# Editing a minibinder against a cyanobacterial L,D-transpeptidase

A cysteine is the signature residue of this site: L,D-transpeptidases use one to cross-link the bacterial cell wall. The target was an L,D-transpeptidase from Cyanophyceae, possibly a single domain, and the binder was a 66-residue miniprotein. All structures and binding outcomes here were computed, and none was measured.

Target sequence: MNSHKKKLNELYIKLNEKIHLVIKLSDRRVYLYQDDQLKTSYPIAIGREGWETPTGTHKVIQKIPNPSWENPFTEEIIPPGPENPLGERWIGFWTDGKNYIGFHGTPNAETVGQAISHGCVIMFDQDLQALFEKVRIGTIVVVEP

Starting binder: QKLLFLAQPPDASPEPMENRMKKVAAKGDKEAQEWLKEFQYLYKKGLSERELWDFYVDFREKHHRR

Folding the sequences together gives this model.
């Protein structure tokens, strides 16, 4: 490995070292750990009864800034902006091949803290932007009851 | 990229699922008419919203942009 690539790789590792997330459904919070130390947490909305956010160990599989949204009933594509229910960021961590679950923002802050979604984890846009900057593809996401 | 589940919960009741199927069936799509009849049967049998959603997603995949 040439010395330039080695130095860039080492810097990259240090900047992203050992971040993992724990979603505690009963708390309606996501906890960010770095090197197994709790660094911060954020309030979240979670899946409602019958649409529970899937428990278990997952990993970030998608990171999309300013996502577009397809309405599943009309097939209309809504561009980024105030009419888009995803808010400003998407961090996907689960799929069954047809559906996707992840963190996203909201134009309606009143939803945060409630069990009201169809499985997704809803955050205030400001908190989600902070989270988005800290996670990468492959970041571990644990979902606990 | 397509995201099927949303920031604001769409109305997850059977009504918006059924309304979409009715629109496709009304265009004369005979396969969509059969899907609609089965959806209505499953609804009357008392399948959950999630089970009806899974049926609806399969419908969408076969009839997407029709």
């Amino acid at each position: 490995m040439n010395s330039h690539k080695k130095k860039l790789n080492e810097l990259y590792i240090k900047l992203n070292e050992k971040i993992h997330l724990v979603i505690k459904l009963s708390d309606r919070r996501v906890y960010l750990y770095q090197d197994d130390q709790l660094k911060t947490s954020y309030p979240i909305a979670i899946g409602r009864e019958g649409w529970e956010t899937p428990t278990g160990t997952h990993k970030v599989i998608q990171k999309i800034p300013n996502p577009s949204w397809e309405n599943p009933f009309t097939e209309e594509i809504i561009p980024p902006g105030p009419e888009n229910p995803l808010g400003e960021r998407w961090i996907g961590f689960w799929t069954d091949g047809k559906n996707y679950i992840g963190f996203h923002g909201t134009p309606n802050a009143e939803t945060v803290g409630q069990a009201i979604s169809h499985g997704c984890v809803i955050m205030f846009d400001q908190d989600l932007q902070a989270l988005f900057e800290k996670v990468r593809i492959g970041t571990i996401v644990v979902v606990e009851p | 990229q397509k995201l099927l589940f949303l920031a604001q919960p769409p109305d997850a009741s059977p009504e918006p699922m059924e309304n979409r199927m009715k629109k496709v069936a009304a265009k004369g799509d005979k396969e969509a008419q059969e899907w609609l009849k089965e959806f209505q049967y499953l609804y009357k049998k008392g399948l959950s919203e999630r089970e009806l959603w899974d049926f609806y997603v399969d419908f969408r995949e076969k009839h997407h942009r029709r």

Each mutant was built on, and compared with, the running best, initially the starting binder. Target residues are identified as such; all others belong to the binder.

## 1. F5Q+P9T+Y56K

Were the binder to take on F5Q+P9T+Y56K, the predicted result would be a large loss of binding. Loop residue Pro9 had rested on target His118, while Phe5 made little contact. Tyr56, in helix 3, had packed against target Phe73 and hydrogen-bonded to the target Pro72 backbone. The mutant could not be placed reliably, so its contacts were unknown.

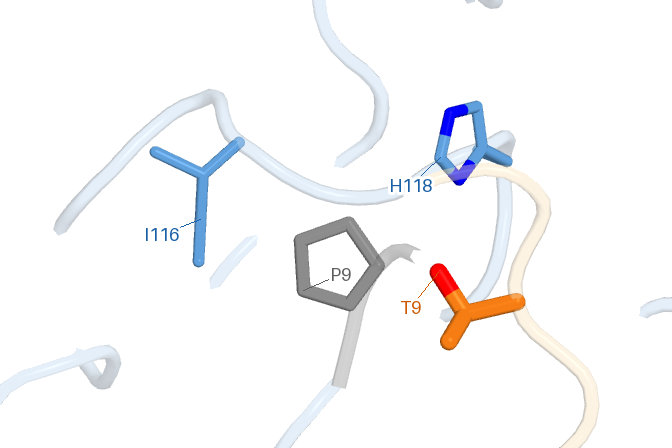
P9T laid onto the earlier pose near target Ile116 and His118, with the old side chain gray, the new one orange and target residues blue. Each close-up shows one of several predicted models, with close polar atoms joined by dashes; some don't hold up in repeat predictions, and the text doesn't count them.

## 2. P10A+R20I

P10A+R20I was flagged for a predicted affinity loss. Ala10 lacked the loop proline's contact with target Phe73. In helix 1, Ile20 still touched that ring but could not reproduce the arginine's salt bridge to target Glu75. The binder shifted, with Met17 and Met21 meeting target Phe73 in place of Pro16.

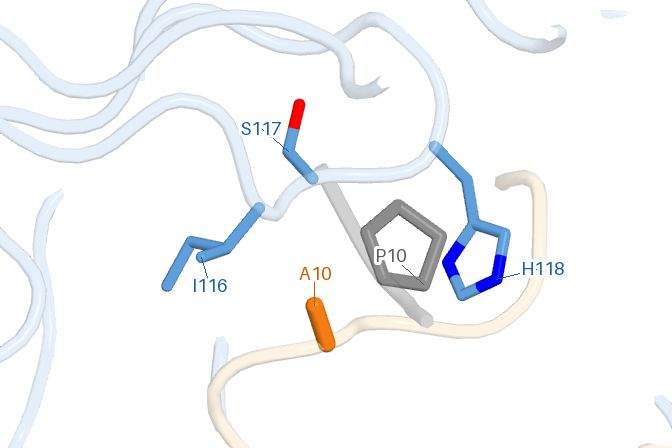
P10A beside target Ile116, Ser117 and His118.

## 3. Q8P+V57Q+H64R

Placed in the running best, Q8P+V57Q+H64R seemed inconsequential for predicted binding. Pro8 settled against target Trp51 and His118. Gln57 exchanged packing on target Lys98 for hydrogen bonds to its backbone and to target Asn99, and Arg64 turned a hydrogen bond with target Glu70 into a salt bridge. These contacts brought no net benefit, and the mutant was set aside.

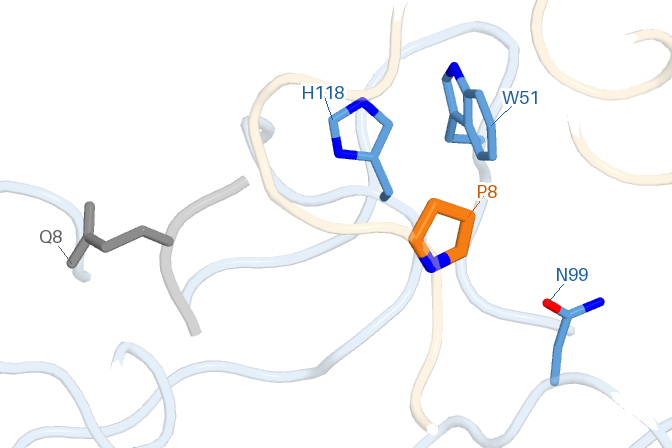
Q8P beside target Trp51, Asn99 and His118.

## 4. P10E+R60I

With P10E+R60I, binding was expected to remain about the same, and the running best stood. Glu10 lost contact with target Phe73. Ile60, in helix 3, gave up the arginine's salt bridge to target Glu70 and its hold on target Pro72. Neither original side chain therefore appeared indispensable.

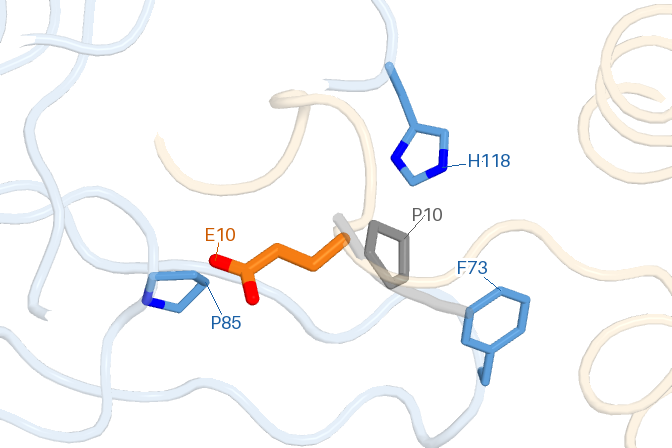
P10E with target Phe73, Pro85 and His118.

## 5. K2R+D54H

The flag on K2R+D54H was a predicted drop in affinity. Lys2 had made no lasting contact, and Asp54, in helix 3, had only grazed target Asn99. No dependable pose emerged, and the old contacts did not explain the result.

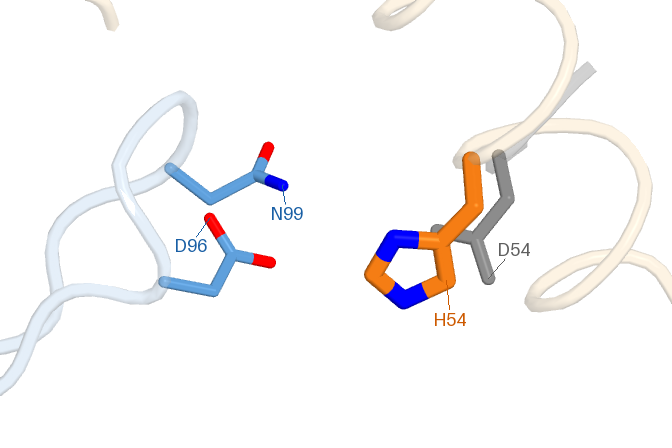
D54H near target Asp96 and Asn99.

## 6. E49Y+Y56R+E61R+H63V

E49Y+Y56R+E61R+H63V appeared strongly unfavorable to modelled binding. Glu49 had paired with target Arg48 and hydrogen-bonded to target Trp51, whereas Glu61 and His63 were peripheral. The mutant's position was unresolved. As in mutant 1, the Tyr56 ring had been removed, making it one suspect.

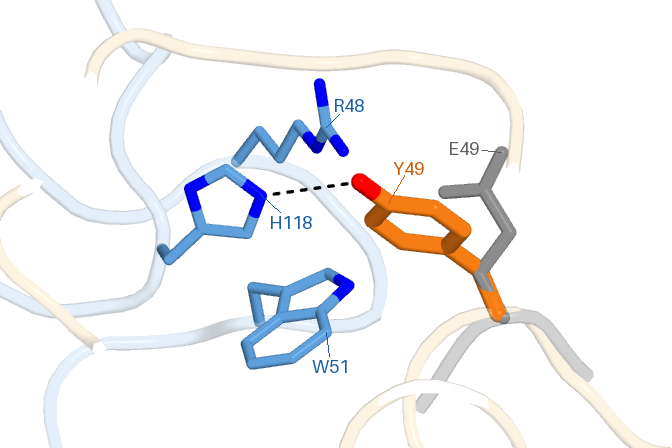
E49Y near target Arg48, Trp51 and His118.

## 7. Q8D+R50K

Were Q8D+R50K introduced, the predicted result would be improved binding, and this mutant became the running best. Gln8 had hardly reached target His104. Asp8 hydrogen-bonded to it and to the target His118 backbone, and packed against target Cys120; a short carboxylate plausibly suited these hydrogen-bond donors. Lys50 stayed on target Trp51 without the arginine's salt bridge to target Asp96. The two edits were not tested separately.

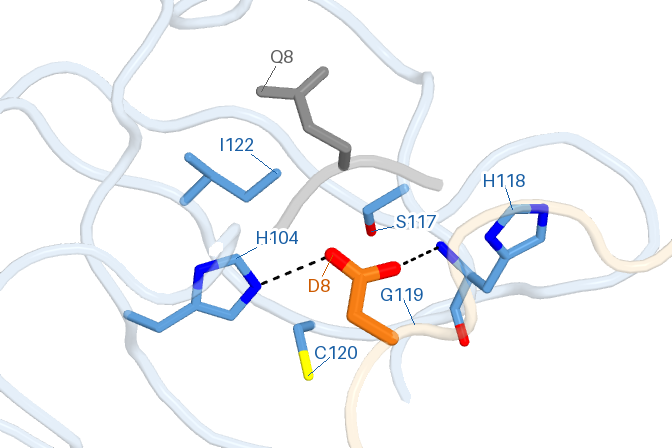
Q8D among target His104, Ser117, His118 and Cys120.

## 8. Y56V+R60K

Y56V+R60K was flagged for a large predicted affinity loss and gave no trustworthy pose. Arg60 had bridged to target Glu70 and Glu75, but its replacement had been tolerated in mutant 4. Suspicion thus fell more on Val56, which offered neither a ring for target Phe73 nor a hydroxyl for the target Pro72 backbone.

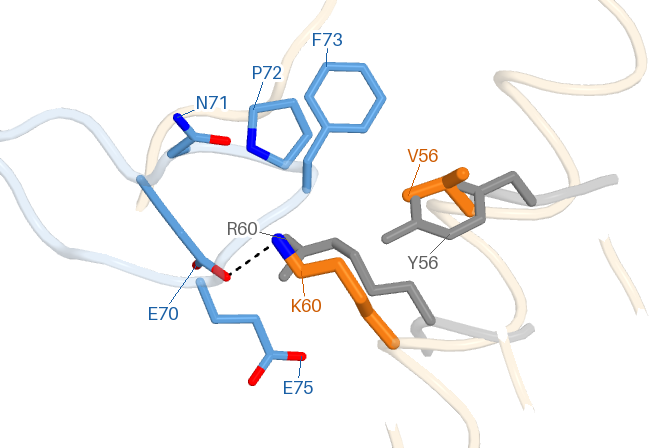
Y56V+R60K near target Glu70, Pro72, Phe73 and Glu75.

## 9. Q1M+P10Y+A12V

In the running best, Q1M+P10Y+A12V seemed to make little difference to computed binding and was not retained. Met1 lay on target Ile64, as the glutamine had. Tyr10 kept contact with target Trp69, and Val12 added target Phe73 to its partners, target Trp51 and His118. Pro9 meanwhile left target His118, possibly offsetting any gain.

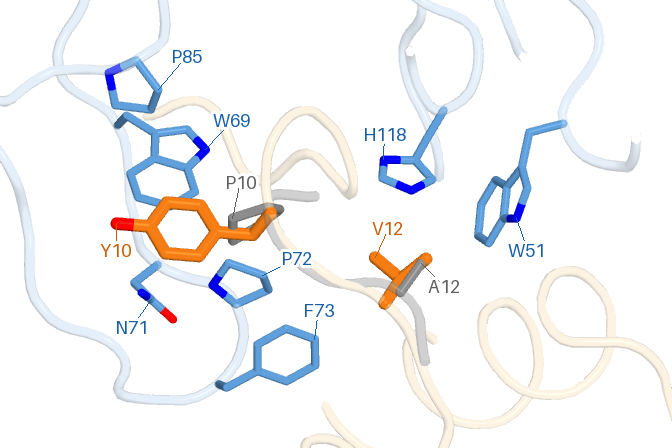
P10Y+A12V among target Trp51, Trp69, Phe73 and His118.

## 10. L4F+D54P

With L4F+D54P, binding was expected to weaken greatly. Leu4 had nestled against target Ile64 and Trp90, a hydrophobic patch that Phe4 vacated. Asp54 had by now been hydrogen-bonded to target Asn99, despite the nearby like charge of target Asp96. Pro54 lost that bond and may also have strained helix 3.

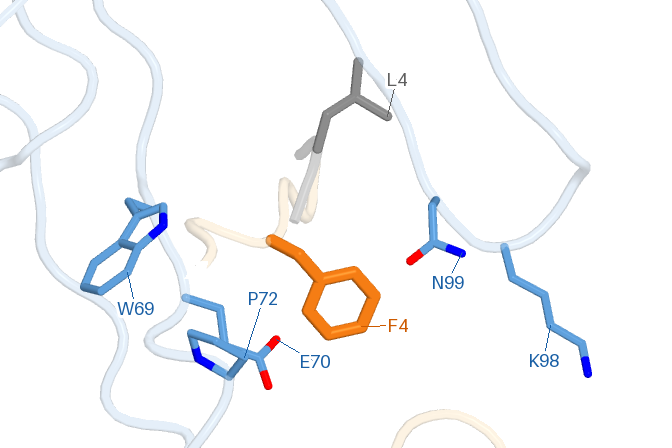
L4F with target Trp69, Glu70 and Pro72.

## 11. L6T+A12I

The flag on L6T+A12I was a predicted affinity gain, and both edits were carried forward. Leu6 had only brushed the target, whereas Thr6 packed against target Glu70 and Pro72. Ile12 presented a larger nonpolar surface to target Trp51 and His118. Phe5 also gained backbone pairing with target Glu70, so better seating of the whole loop may have contributed.

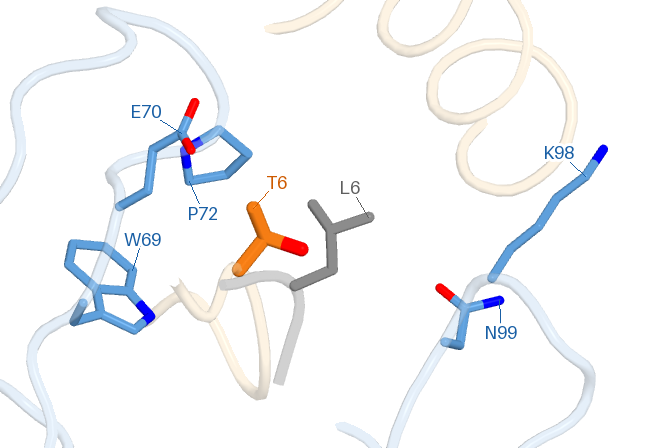
L6T beside target Trp69, Glu70 and Pro72.

## 12. A7E+R60F

A7E+R60F appeared highly unfavorable to predicted binding. Ala7 had touched target Trp90 and hydrogen-bonded through its backbone to target Trp69. Glu7 did neither, perhaps because a charge suited this aromatic patch poorly, and Phe5 lost its backbone pairing. Phe60 stayed on target Pro72 but forfeited the salt bridge to target Glu70.

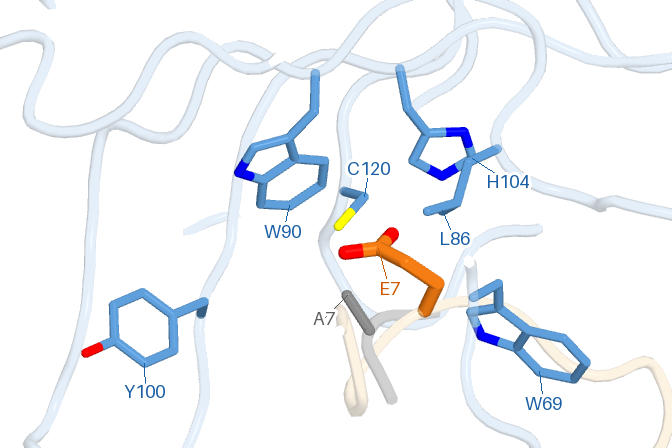
A7E near target Trp69, Trp90, Tyr100 and Cys120.

## 13. F5L+R20Y+E49K+K50R

Were the binder to take on F5L+R20Y+E49K+K50R, a steep loss of binding would be predicted. Phe5 had covered target Ile64, Leu86 and Trp90, but Leu5 met only target Pro72. Tyr20 and Lys49 lost salt bridges to target Glu75 and Arg48, respectively, while Arg50 remained on target Trp51. The pose moved and Asp8 lost its hydrogen bond to target His104, leaving several possible causes.

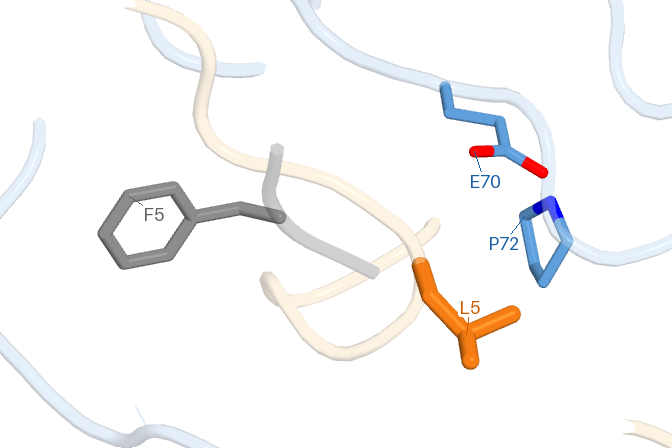
F5L beside target Glu70 and Pro72.

## 14. A7P+Y41R+H63F

A7P+Y41R+H63F was flagged for a predicted rise in affinity and became the running best. Pro7 traded the alanine's contacts with target Trp69 and Trp90 for a backbone hydrogen bond to target His118, and its ring may have stiffened the loop. Phe5 again lost its backbone pairing. Arg41, in helix 2, made no steady contact, and Phe63 scarcely reached target Glu75.

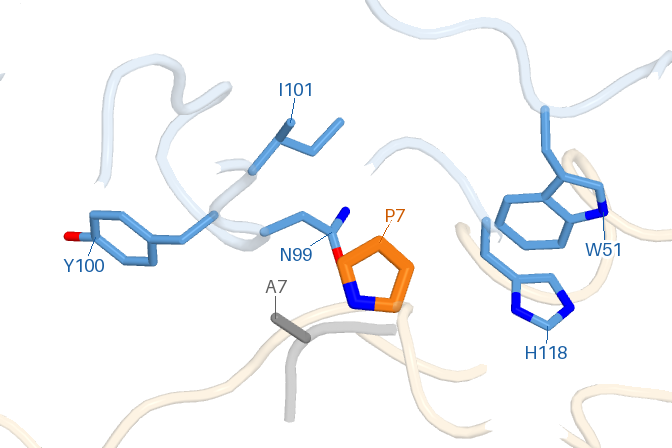
A7P among target Trp51, Asn99, Ile101 and His118.

## 15. R20Y+K50I

Added to the running best, R20Y+K50I seemed unfavorable to computed binding. Tyr20 replaced the salt bridge to target Glu75 with a hydrogen bond and left target Phe73. Ile50 preserved packing on target Trp51. Together with mutants 2 and 13, this suggested that the positive charge at position 20 mattered.

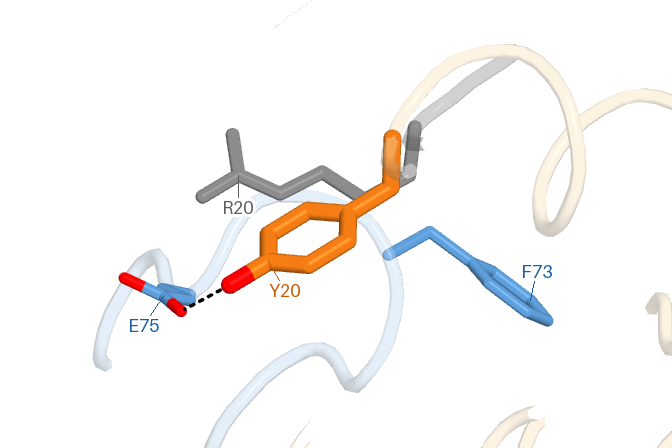
R20Y beside target Phe73 and Glu75.

## 16. L4W+F5K+P16A+R65G

With L4W+F5K+P16A+R65G, binding was expected to improve, and all four edits were kept. Trp4 lay against target Glu70, away from the leucine's hydrophobic patch, which Leu3 occupied in this mutant. Lys5 packed on target Tyr100 and paired with its backbone, where Phe5 had made only glancing contact. Ala16 stayed on target Phe73. Gly65 gave up a salt bridge to target Glu70, but Lys2 formed one. The gain may have reflected this rearranged N-terminus.

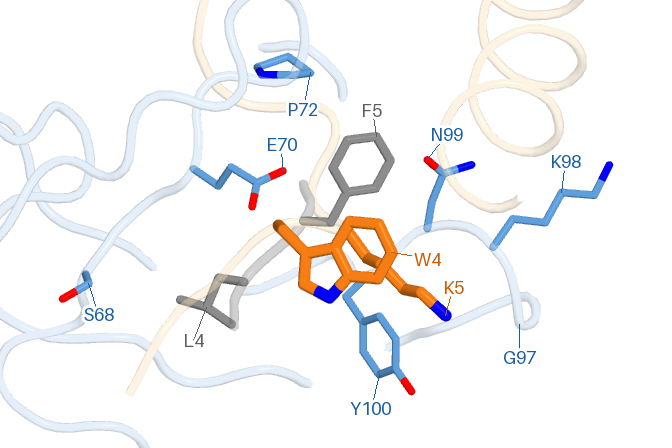
L4W+F5K near target Ser68, Glu70 and Tyr100.

## 17. K5W+P10F+D58Y+G65K

The flag on K5W+P10F+D58Y+G65K was a large predicted affinity loss. Trp5 lost the pairing with target Tyr100, and Gln1 and Leu3 lost theirs with target Ser68. Tyr58 still touched target Lys98 but lacked the aspartate's salt bridge. Lys65 kept a backbone hydrogen bond to target Glu75. Phe10 added contact with target Phe73, which apparently could not compensate.

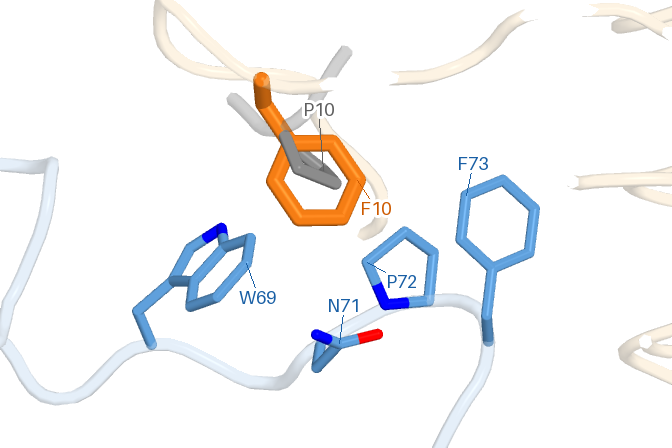
P10F beside target Trp69, Pro72 and Phe73.

## The resulting design

Mutant 16 was the overall best, combining the edits of mutants 7, 11, 14 and 16. Its predicted binding far exceeded that of the starting binder, and its interface was modelled with confidence.

Final binder: QKLWKTPDPPDISPEAMENRMKKVAAKGDKEAQEWLKEFQRLYKKGLSEKELWDFYVDFREKFHGR

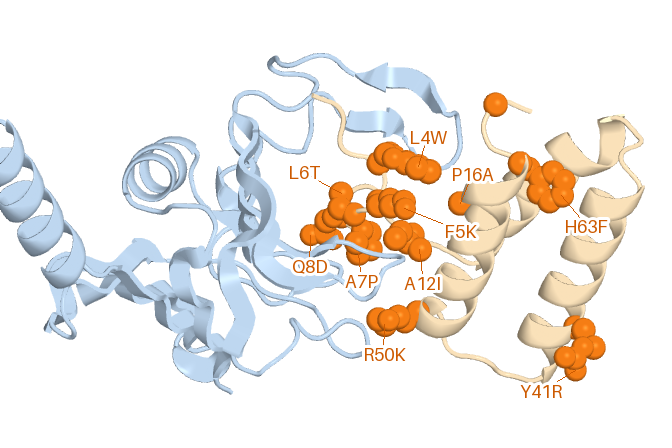
The final complex, with the target pale blue, the binder pale orange and side chains that differ from the start as orange spheres.

## What the predictions favored

Because edits always came in groups, these preferences remained inferences.

In the N-terminal loop, the predictions favored backbone pairing with target Ser68, Glu70 and Tyr100, and a hydrophobic residue, finally Leu3, against target Ile64, Leu86 and Trp90. They favored a short acid, Asp8, beside target His104, His118 and Cys120, flanked by nonpolar Pro7 and Ile12 on target Trp51 and His118.

In the helices, they favored aromatic rings around target Pro72 and Phe73, supplied by Tyr56 and the never-edited Trp53. Complementary polar partners completed the interface: Arg20 for target Glu75, Glu49 for target Trp51, Asp54 for target Asn99 and Asp58 for target Lys98.

Changes to avoid were replacement of Tyr56, Arg20, Glu49 or Asp54, and glutamate at position 7, since every mutant carrying one was predicted to bind less well. Positions 10 and 60 tolerated some substitutions, and added contacts alone did not ensure better predicted binding.